# Mutating a minibinder against MraZ

The target is the bacterial transcriptional regulator MraZ: MPFTGQAEGTIDAKQRLAIPAKFRNRWSPEQDGQTWFCVPWPETGALRLYTEKMHNDLFTAGRRDPSLTPDEDQAELDVILHSVTEQVDVDSNNRIRLPAWQVEALKLPKEVIVLGAGDRLEIRARDEWQSEFNDRLSKMAQLSKTLSARKPTT

The starting minibinder is: SRYGDLERLDPALIKAFGELMRLYKRLKRTSDPEERKRIKKEIRRKAWEVFRAAAEVNRAIRRLQ

Structure prediction before any mutation:
């Protein structure tokens, strides 16, 4: 079942983050595994958290399409992302200890937002996300006007 | 543990990743197609620098074990 919605969070002094209750109901150690994979995403400055099942389904199966000699940029990005991905575990208090170097490299503040992004959770700086969210809402409103003006033929 | 403390905050990896992130921010603000192409080449070079820095950290960890 996909992760949806958002919740505020706080990264503590030991780089731990509690998984928000709304997302814990969508995760089962028996079906999804107890391990998460933490991927620092340089394009957005977010940490992406994948359950073990999702990561295994998407990344560890060697999911290079052989019929796509991939776009060189995409293939190289995949190699680099795997090289900086780290396994993290959920502790008995439902907290994930984030890799300290990833938090430092992304300059994540103490105050974050945890986003449901379908196949993953994303951890973003709260203030940056709020600004980006407002911009996205403006773009969605503009897109809706554009699509309505085009009138579907069917 | 004292062995884990030696590897957790590699300055070269953190610096390279930070520079990569800044390049993506520049790309987002850039609209000229030729400048975007140049920035993408810089991103590719920096991404491989990140990979090499990560590999060095992993080698250092294995040598301590």
């Amino acid at each position: 079942m996909p992760f949806t919605g958002q919740a505020e969070g706080t990264i503590d002094a030991k780089q731990r983050l509690a998984i928000p209750a709304k997302f814990r109901n969508r995760w089962s150690p028996e079906q999804d595994g107890q391990t998460w994979f933490c991927v620092p995403w340089p394009e957005t400055g977010a940490l992406r958290l994948y359950t073990e099942k999702m990561h295994n389904d998407l990344f560890t199966a060697g999911r290079r399409d052989p019929s796509l000699t991939p776009d060189e940029d995409q293939a190289e990005l995949d190699v680099i992302l795997h090289s900086v991905t780290e396994q993290v575990d959920v502790d008995s208090n439902n907290r994930i200890r984030l890799p300290a170097w990833q938090v430092e490299a992304l300059k994540l503040p103490k105050e974050v937002i945890v986003l449901g992004a379908g196949d993953r959770l994303e951890i973003r700086a709260r203030d940056e996300w709020q600004s980006e969210f407002n911009d996205r809402l403006s773009k969605m409103a503009q897109l809706s006007k554009t699509l309505s003006a085009r009138k579907p033929t069917t | 543990s004292r062995y884990g403390d030696l590897e957790r905050l590699d300055p070269a990896l953190i610096k390279a990743f930070g520079e990569l992130m800044r390049l993506y921010k520049r790309l987002k603000r850039t609209s000229d197609p030729e400048e975007r192409k140049r920035i993408k080449k810089e991103i590719r070079r920096k991404a491989w620098e990140v990979f090499r820095a990560a590999a060095e950290v992993n080698r250092a960890i294995r040598r301590l074990q």

All structures here, and all verdicts on whether a mutation helps or hurts binding, are computed rather than measured.

## Step 1: F17W

Would F17W be expected to raise or lower binding relative to the starting design? Lower it, most likely. The mutation enlarges an aromatic side chain on the binder's first helix, but neither version docks reliably, so contacts cannot explain the loss. The starting design remains the current lead.

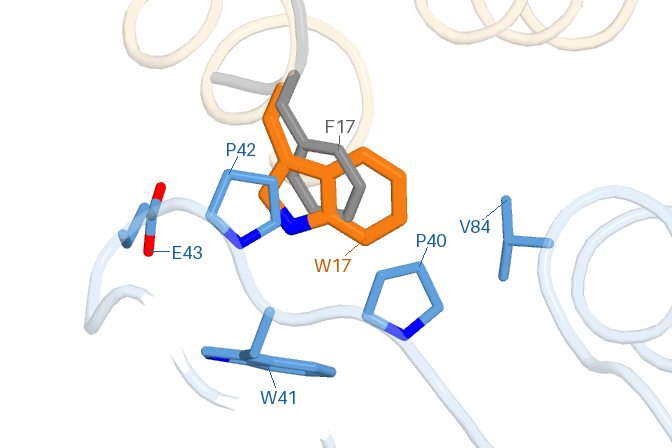
F17W near target P40, W41 and P42, with the old binder overlaid on the new pose (old side chain gray, new orange, target residues blue). The close-ups each come from a single predicted structure, whose polar contacts are dashed; the text goes by what most predictions agree on, which may be fewer bonds.

## Step 2: F51H

If only improvements are worth keeping, does F51H qualify? It does: predicted binding rises sharply. The binder now takes a definite pose, with H51 on its second helix packing against and hydrogen-bonding to target S83. Phenylalanine's ring cannot form that bond, which may explain the gain. This becomes the current lead.

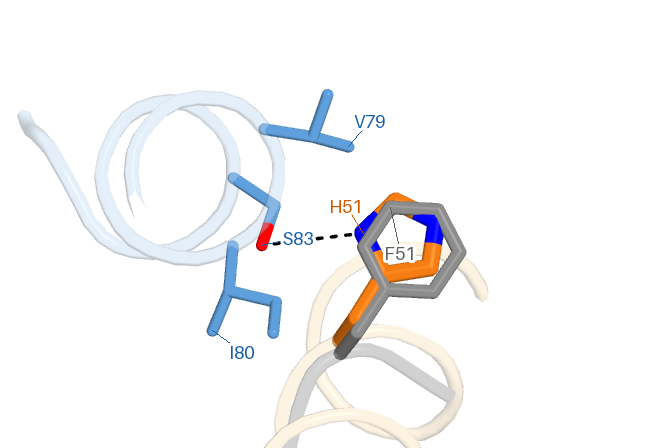
F51H beside target V79, I80 and S83.

## Step 3: S1V+M21L+K28M+N58D

Does S1V+M21L+K28M+N58D improve on the current lead? No, predicted binding falls steeply, and no reliable pose remains. Previously, binder M21 rested against target P42 and L106, and binder K28 formed a salt bridge with target E43. Binder N58 only grazed target S83, and binder S1 had no stable partner. That points toward M21L or K28M, though neither is tested alone.

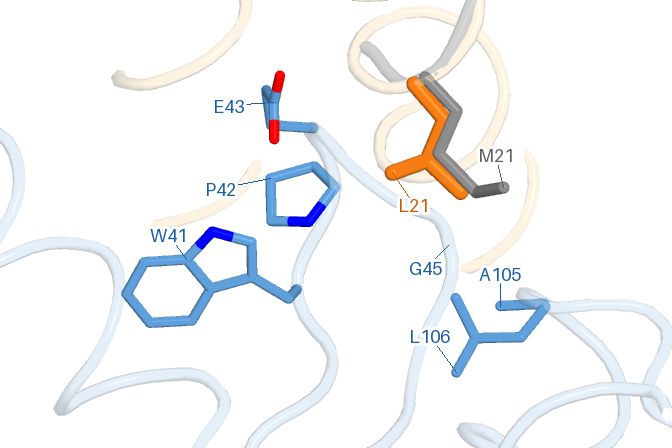
M21L overlaid on the earlier pose, near target P42 and L106.

## Step 4: G18Q+Y24W+R44K+A47M

Does G18Q+Y24W+R44K+A47M bind less well than the current lead? No, it is predicted to bind better. Where glycine made no lasting contact, binder Q18 hydrogen-bonds to the backbone of target E104 and A105. The larger ring of binder W24 keeps tyrosine's contacts with target P42 and E43 and adds L68. Binder position 44 retains its salt bridge to target E76, and position 47 still meets target I80. The added contacts plausibly help, and all four mutations carry forward.

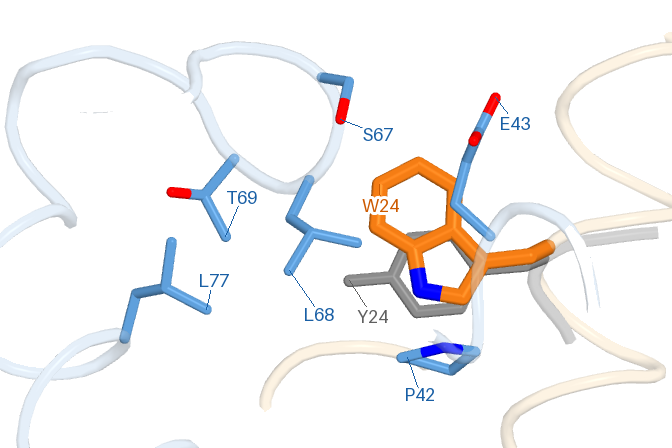
Y24W among target P42, E43, L68 and L77.

## Step 5: I14V+I61R

Should I14V+I61R raise or lower binding? Raise it, the prediction says. Binder V14 touches target W101, E104 and A105, just as isoleucine did. Binder position 61, previously unengaged, gains a salt bridge to target E86, making it the likelier contributor. Both mutations join the current lead.

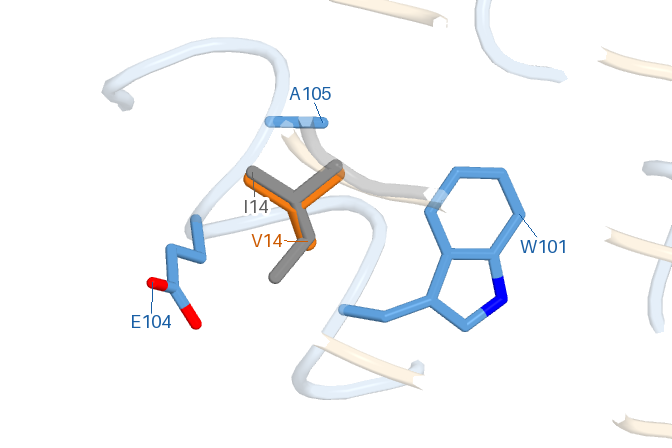
I14V against target W101, E104 and A105.

## Step 6: L13A

Does L13A earn a place by improving binding? It doesn't; predicted binding drops a long way. Binder L13 lay against target W101, and alanine loses that contact. A hydrogen bond appears between binder W48 and target E76, but apparently cannot make up for the missing hydrophobic packing. Leucine stays.

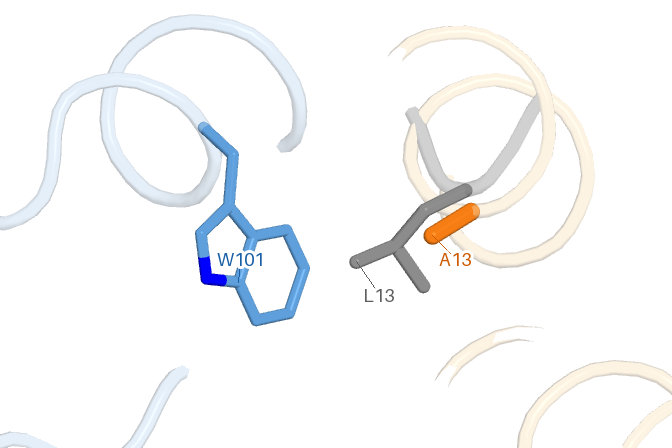
L13A next to target W101.

## Step 7: N58H

Compared with the current lead, does N58H improve binding? No, the two are predicted to be on a par. Asparagine only brushed target S83, whereas histidine hydrogen-bonds to its backbone. The bond may simply replace one made to water. The mutation is not kept.

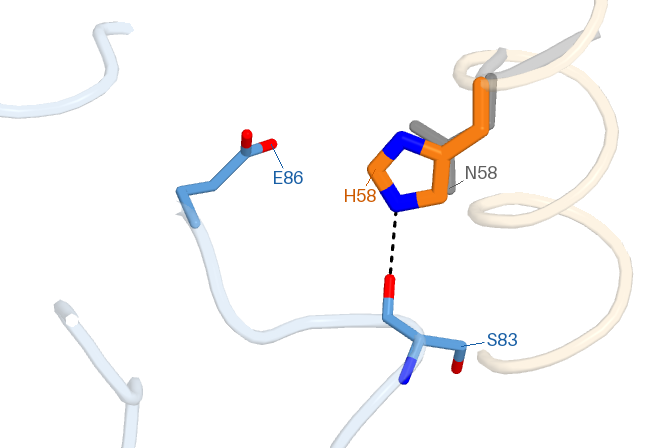
N58H near target S83 and E86.

## Step 8: F17L+K40L+M47G+A54I

Does F17L+K40L+M47G+A54I bind less well? Yes, far less well by prediction, with no dependable pose. In the current lead, F17 nestles among target P40, P42, W101 and A105. Binder M47 and A54 meet target I80 and S83 respectively, while binder K40 skims target P70 and D71. Lost packing, crowding at position 54 or a helix loosened by glycine could each contribute. The set is dropped.

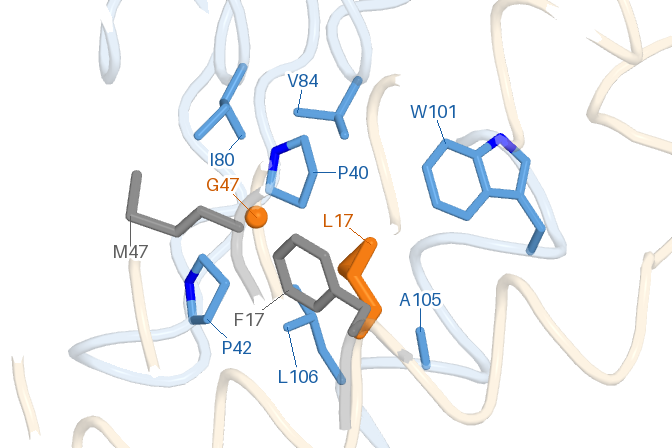
F17L and M47G with target P40, P42, I80 and W101.

## Step 9: K40G+K44Y

Which way is K40G+K44Y expected to move binding? Down, most likely. Binder Y44 offers target E76 a hydrogen bond in place of a salt bridge, and glycine gives up position 40's faint contacts. Binder K28 also loses its bridge to target E43. Weaker charge pairing is a reasonable explanation, and the current lead stands.

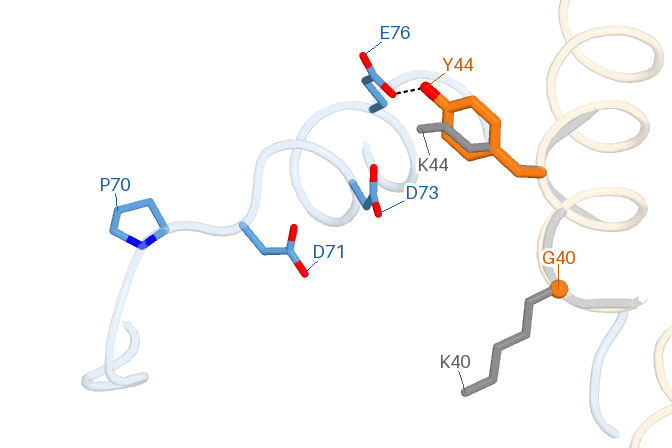
K44Y and K40G near target P70, D71, D73 and E76.

## Step 10: A54V+R61I

On a budget reserved for improvements, does A54V+R61I make the cut? It doesn't; computed binding goes down. Binder V54 touches target S83 as alanine did, but binder I61 cannot keep the salt bridge to target E86. Elsewhere, binder R8 meets target A100, and binder E7 approaches the like-charged target E86. Trading attraction for repulsion there probably hurts.

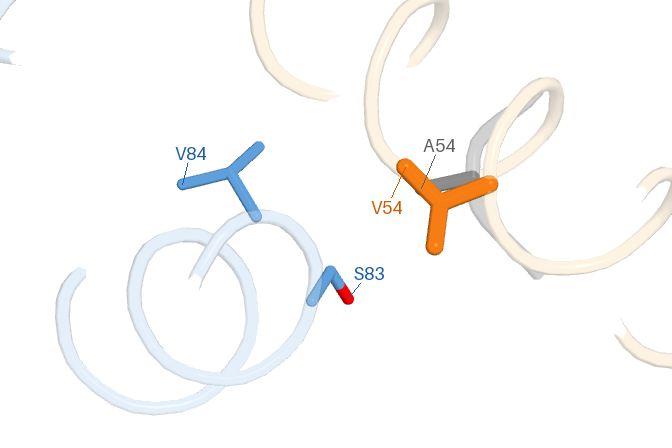
A54V beside target S83 and V84.

## Step 11: Q18E+I43L

Is Q18E+I43L an improvement on the current lead? No, modelled binding declines. Binder E18 still touches target A105 and gains a salt bridge to target K107, but loses glutamine's hydrogen bonds to the target backbone. Glutamate lacks the amide hydrogen-bond donor, which may be the problem. Binder position 43 has no stable target contact either way. Neither mutation is kept.

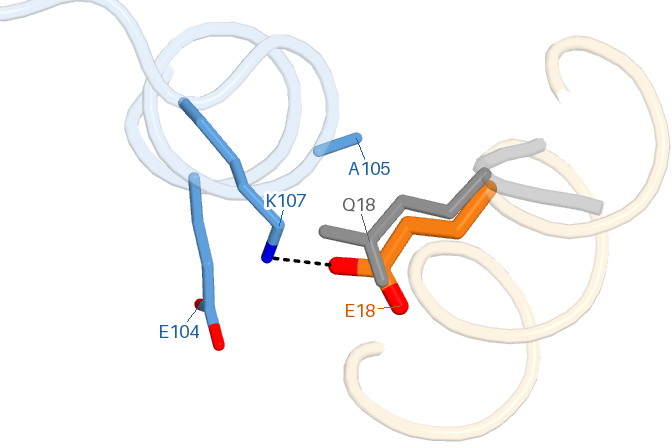
Q18E with target E104, A105 and K107.

## Step 12: V14A+F17Y+K40R+K44R

Is V14A+F17Y+K40R+K44R a weaker binder than the current lead? Yes, it is predicted to be much weaker. Binder A14 loses target W101. Binder Y17 hydrogen-bonds to the backbone of target P40 and trades target P42 for V84. Binder R40 forms salt bridges with target E72 and D73, but binder R44 scarcely reaches target E76.

The pose shifts too: binder L20 moves from target P42 to I80, and binder W24 leaves target E43 and L68 for L77. The new polar contacts seem not to repay this rearrangement, and the set is discarded.

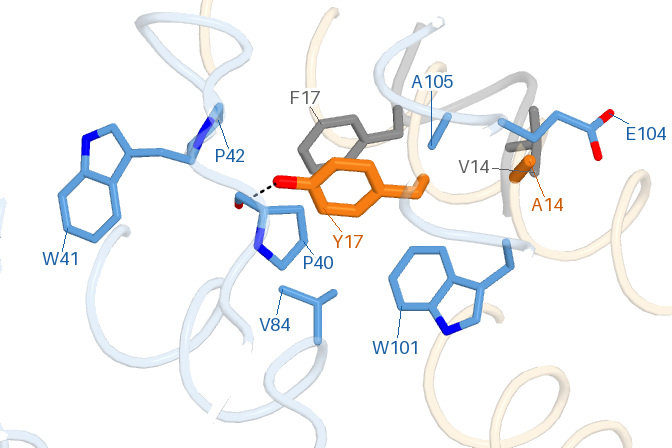
F17Y and V14A among target P40, P42, V84 and W101.

## Step 13: A55N

Would A55N be expected to strengthen or weaken binding? Neither; it likely leaves binding about the same. Alanine at this second-helix position had no steady partner, and asparagine merely grazes target S83, apparently too lightly to matter. The current lead is unchanged.

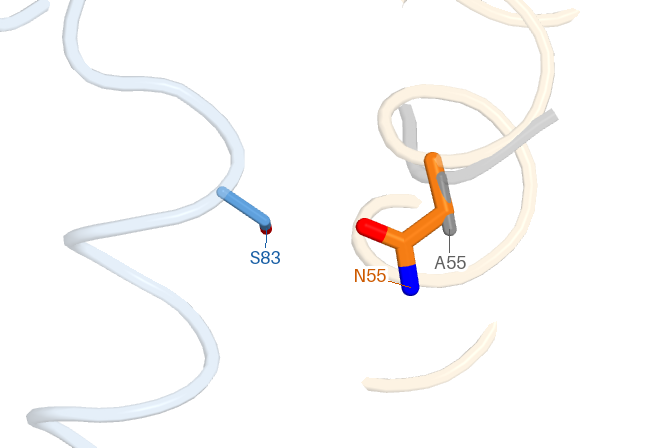
A55N near target S83.

## Step 14: L20A+K28L+K40V

Does L20A+K28L+K40V qualify as an upgrade? It doesn't; predicted binding falls heavily, and the binder no longer docks convincingly. Binder L20 had rested on target P42, binder K28 had held target E43 through packing, a salt bridge and a backbone hydrogen bond, and binder K40 was peripheral. Losing the grip on those two neighbouring target residues is a plausible cause.

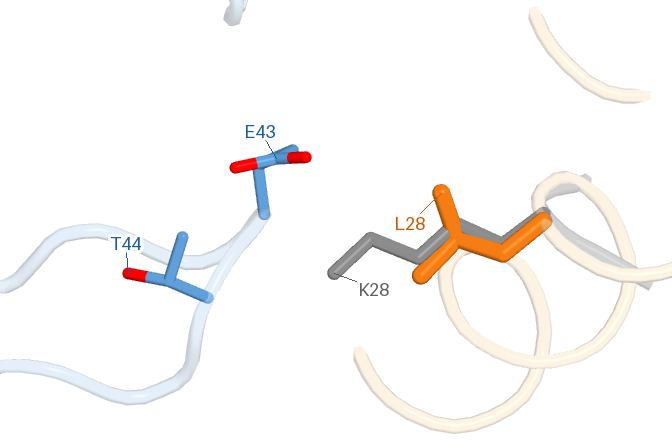
K28L overlaid on the earlier pose, beside target E43 and T44.

## Step 15: F17M+K28H+K44I

Does binding improve with F17M+K28H+K44I? No, it is predicted to decline greatly. Binder M17 keeps phenylalanine's partners, but binder H28 retains only packing against target E43, and binder I44 lets go of target E76.

Elsewhere, binder Q18 loses its hydrogen bond to target A105, binder W24 leaves target L68, and binder R22 nears the like-charged target K107. New packing of binder L9 on target W101 and binder Q18 on target K107 appears insufficient to offset these changes and the lost salt bridges. The current lead stays.

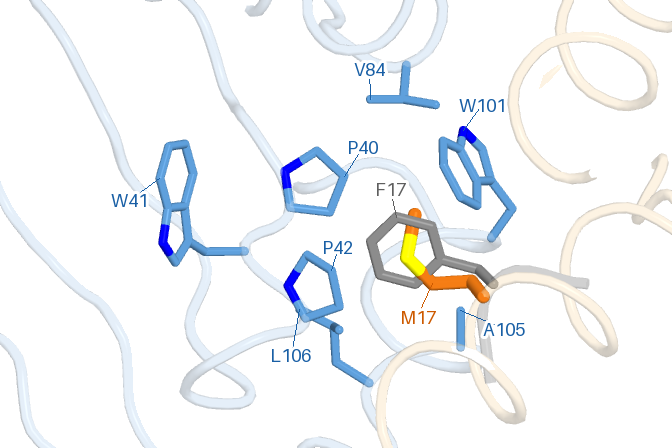
F17M among target P40, P42, W101 and A105.

## Step 16: D10E+P11K+T30S

Does D10E+P11K+T30S bind less well than the current lead? No, it is expected to bind better. Binder K11 forms a salt bridge with target E104, where proline had no lasting contact. Binder positions 10, on the first helix, and 30, in a loop, remain unengaged. The bridge is the most visible explanation, though it is not tested separately. All three mutations are kept.

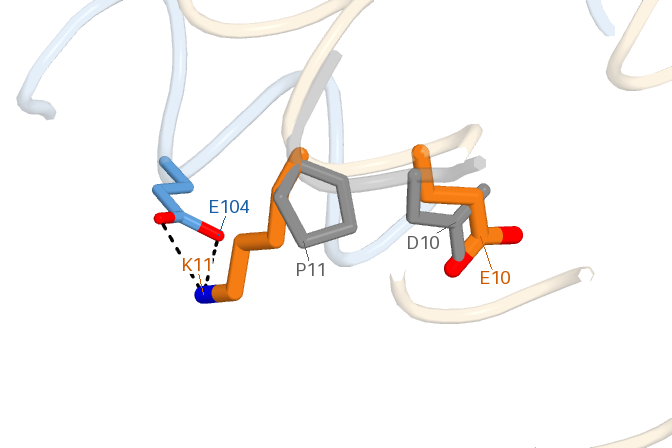
P11K and D10E near target E104.

## The design with D10E+P11K+I14V+G18Q+Y24W+T30S+R44K+A47M+F51H+I61R

The best design combines steps 2, 4, 5 and 16. It has a confidently modelled interface and is predicted to bind far better than the starting design.

Its sequence is: SRYGDLERLEKALVKAFQELMRLWKRLKRSSDPEERKRIKKEIKRKMWEVHRAAAEVNRARRRLQ

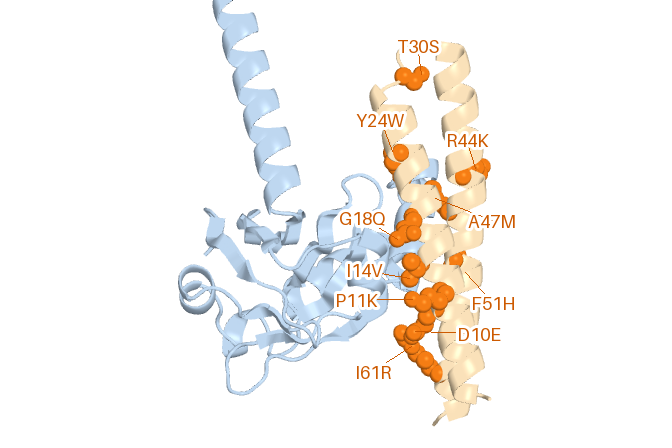
The final complex, with MraZ pale blue, the binder pale orange and side chains that differ from the start as orange spheres.

## What MraZ wants from a binder

On the binder's first helix, the predictions favor a broad hydrophobic face. L13, V14, F17, L20, M21 and W24 cover the target surface around P40, P42, W101, A105 and L106. The evidence is clearest at binder position 13, where shortening leucine to alanine alone is very costly. Every variant replacing F17 fares worse, though only tryptophan is tried alone. At position 18, a neutral amide that bonds to the target backbone appears preferable to an acid.

On the second helix, the favored design sets bulky, nonpolar M47 and W48 against the patch around target I80, with histidine at 51 and a small alanine at 54 facing target S83. F51H alone brings a large predicted gain, although the final model shows packing there without the earlier hydrogen bond.

Around this core, the predictions favor positive side chains facing target glutamates: binder K11, K44 and R61 pair with target E104, E76 and E86 respectively. Binder K28 also seems worth retaining, since every set replacing it does much worse, although its bridge to target E43 is not among the final contacts.

The changes to avoid are those that trim the hydrophobic face or remove these charge pairs. An extra hydrogen bond or salt bridge does not guarantee better predicted binding, especially when existing contacts are lost along the way.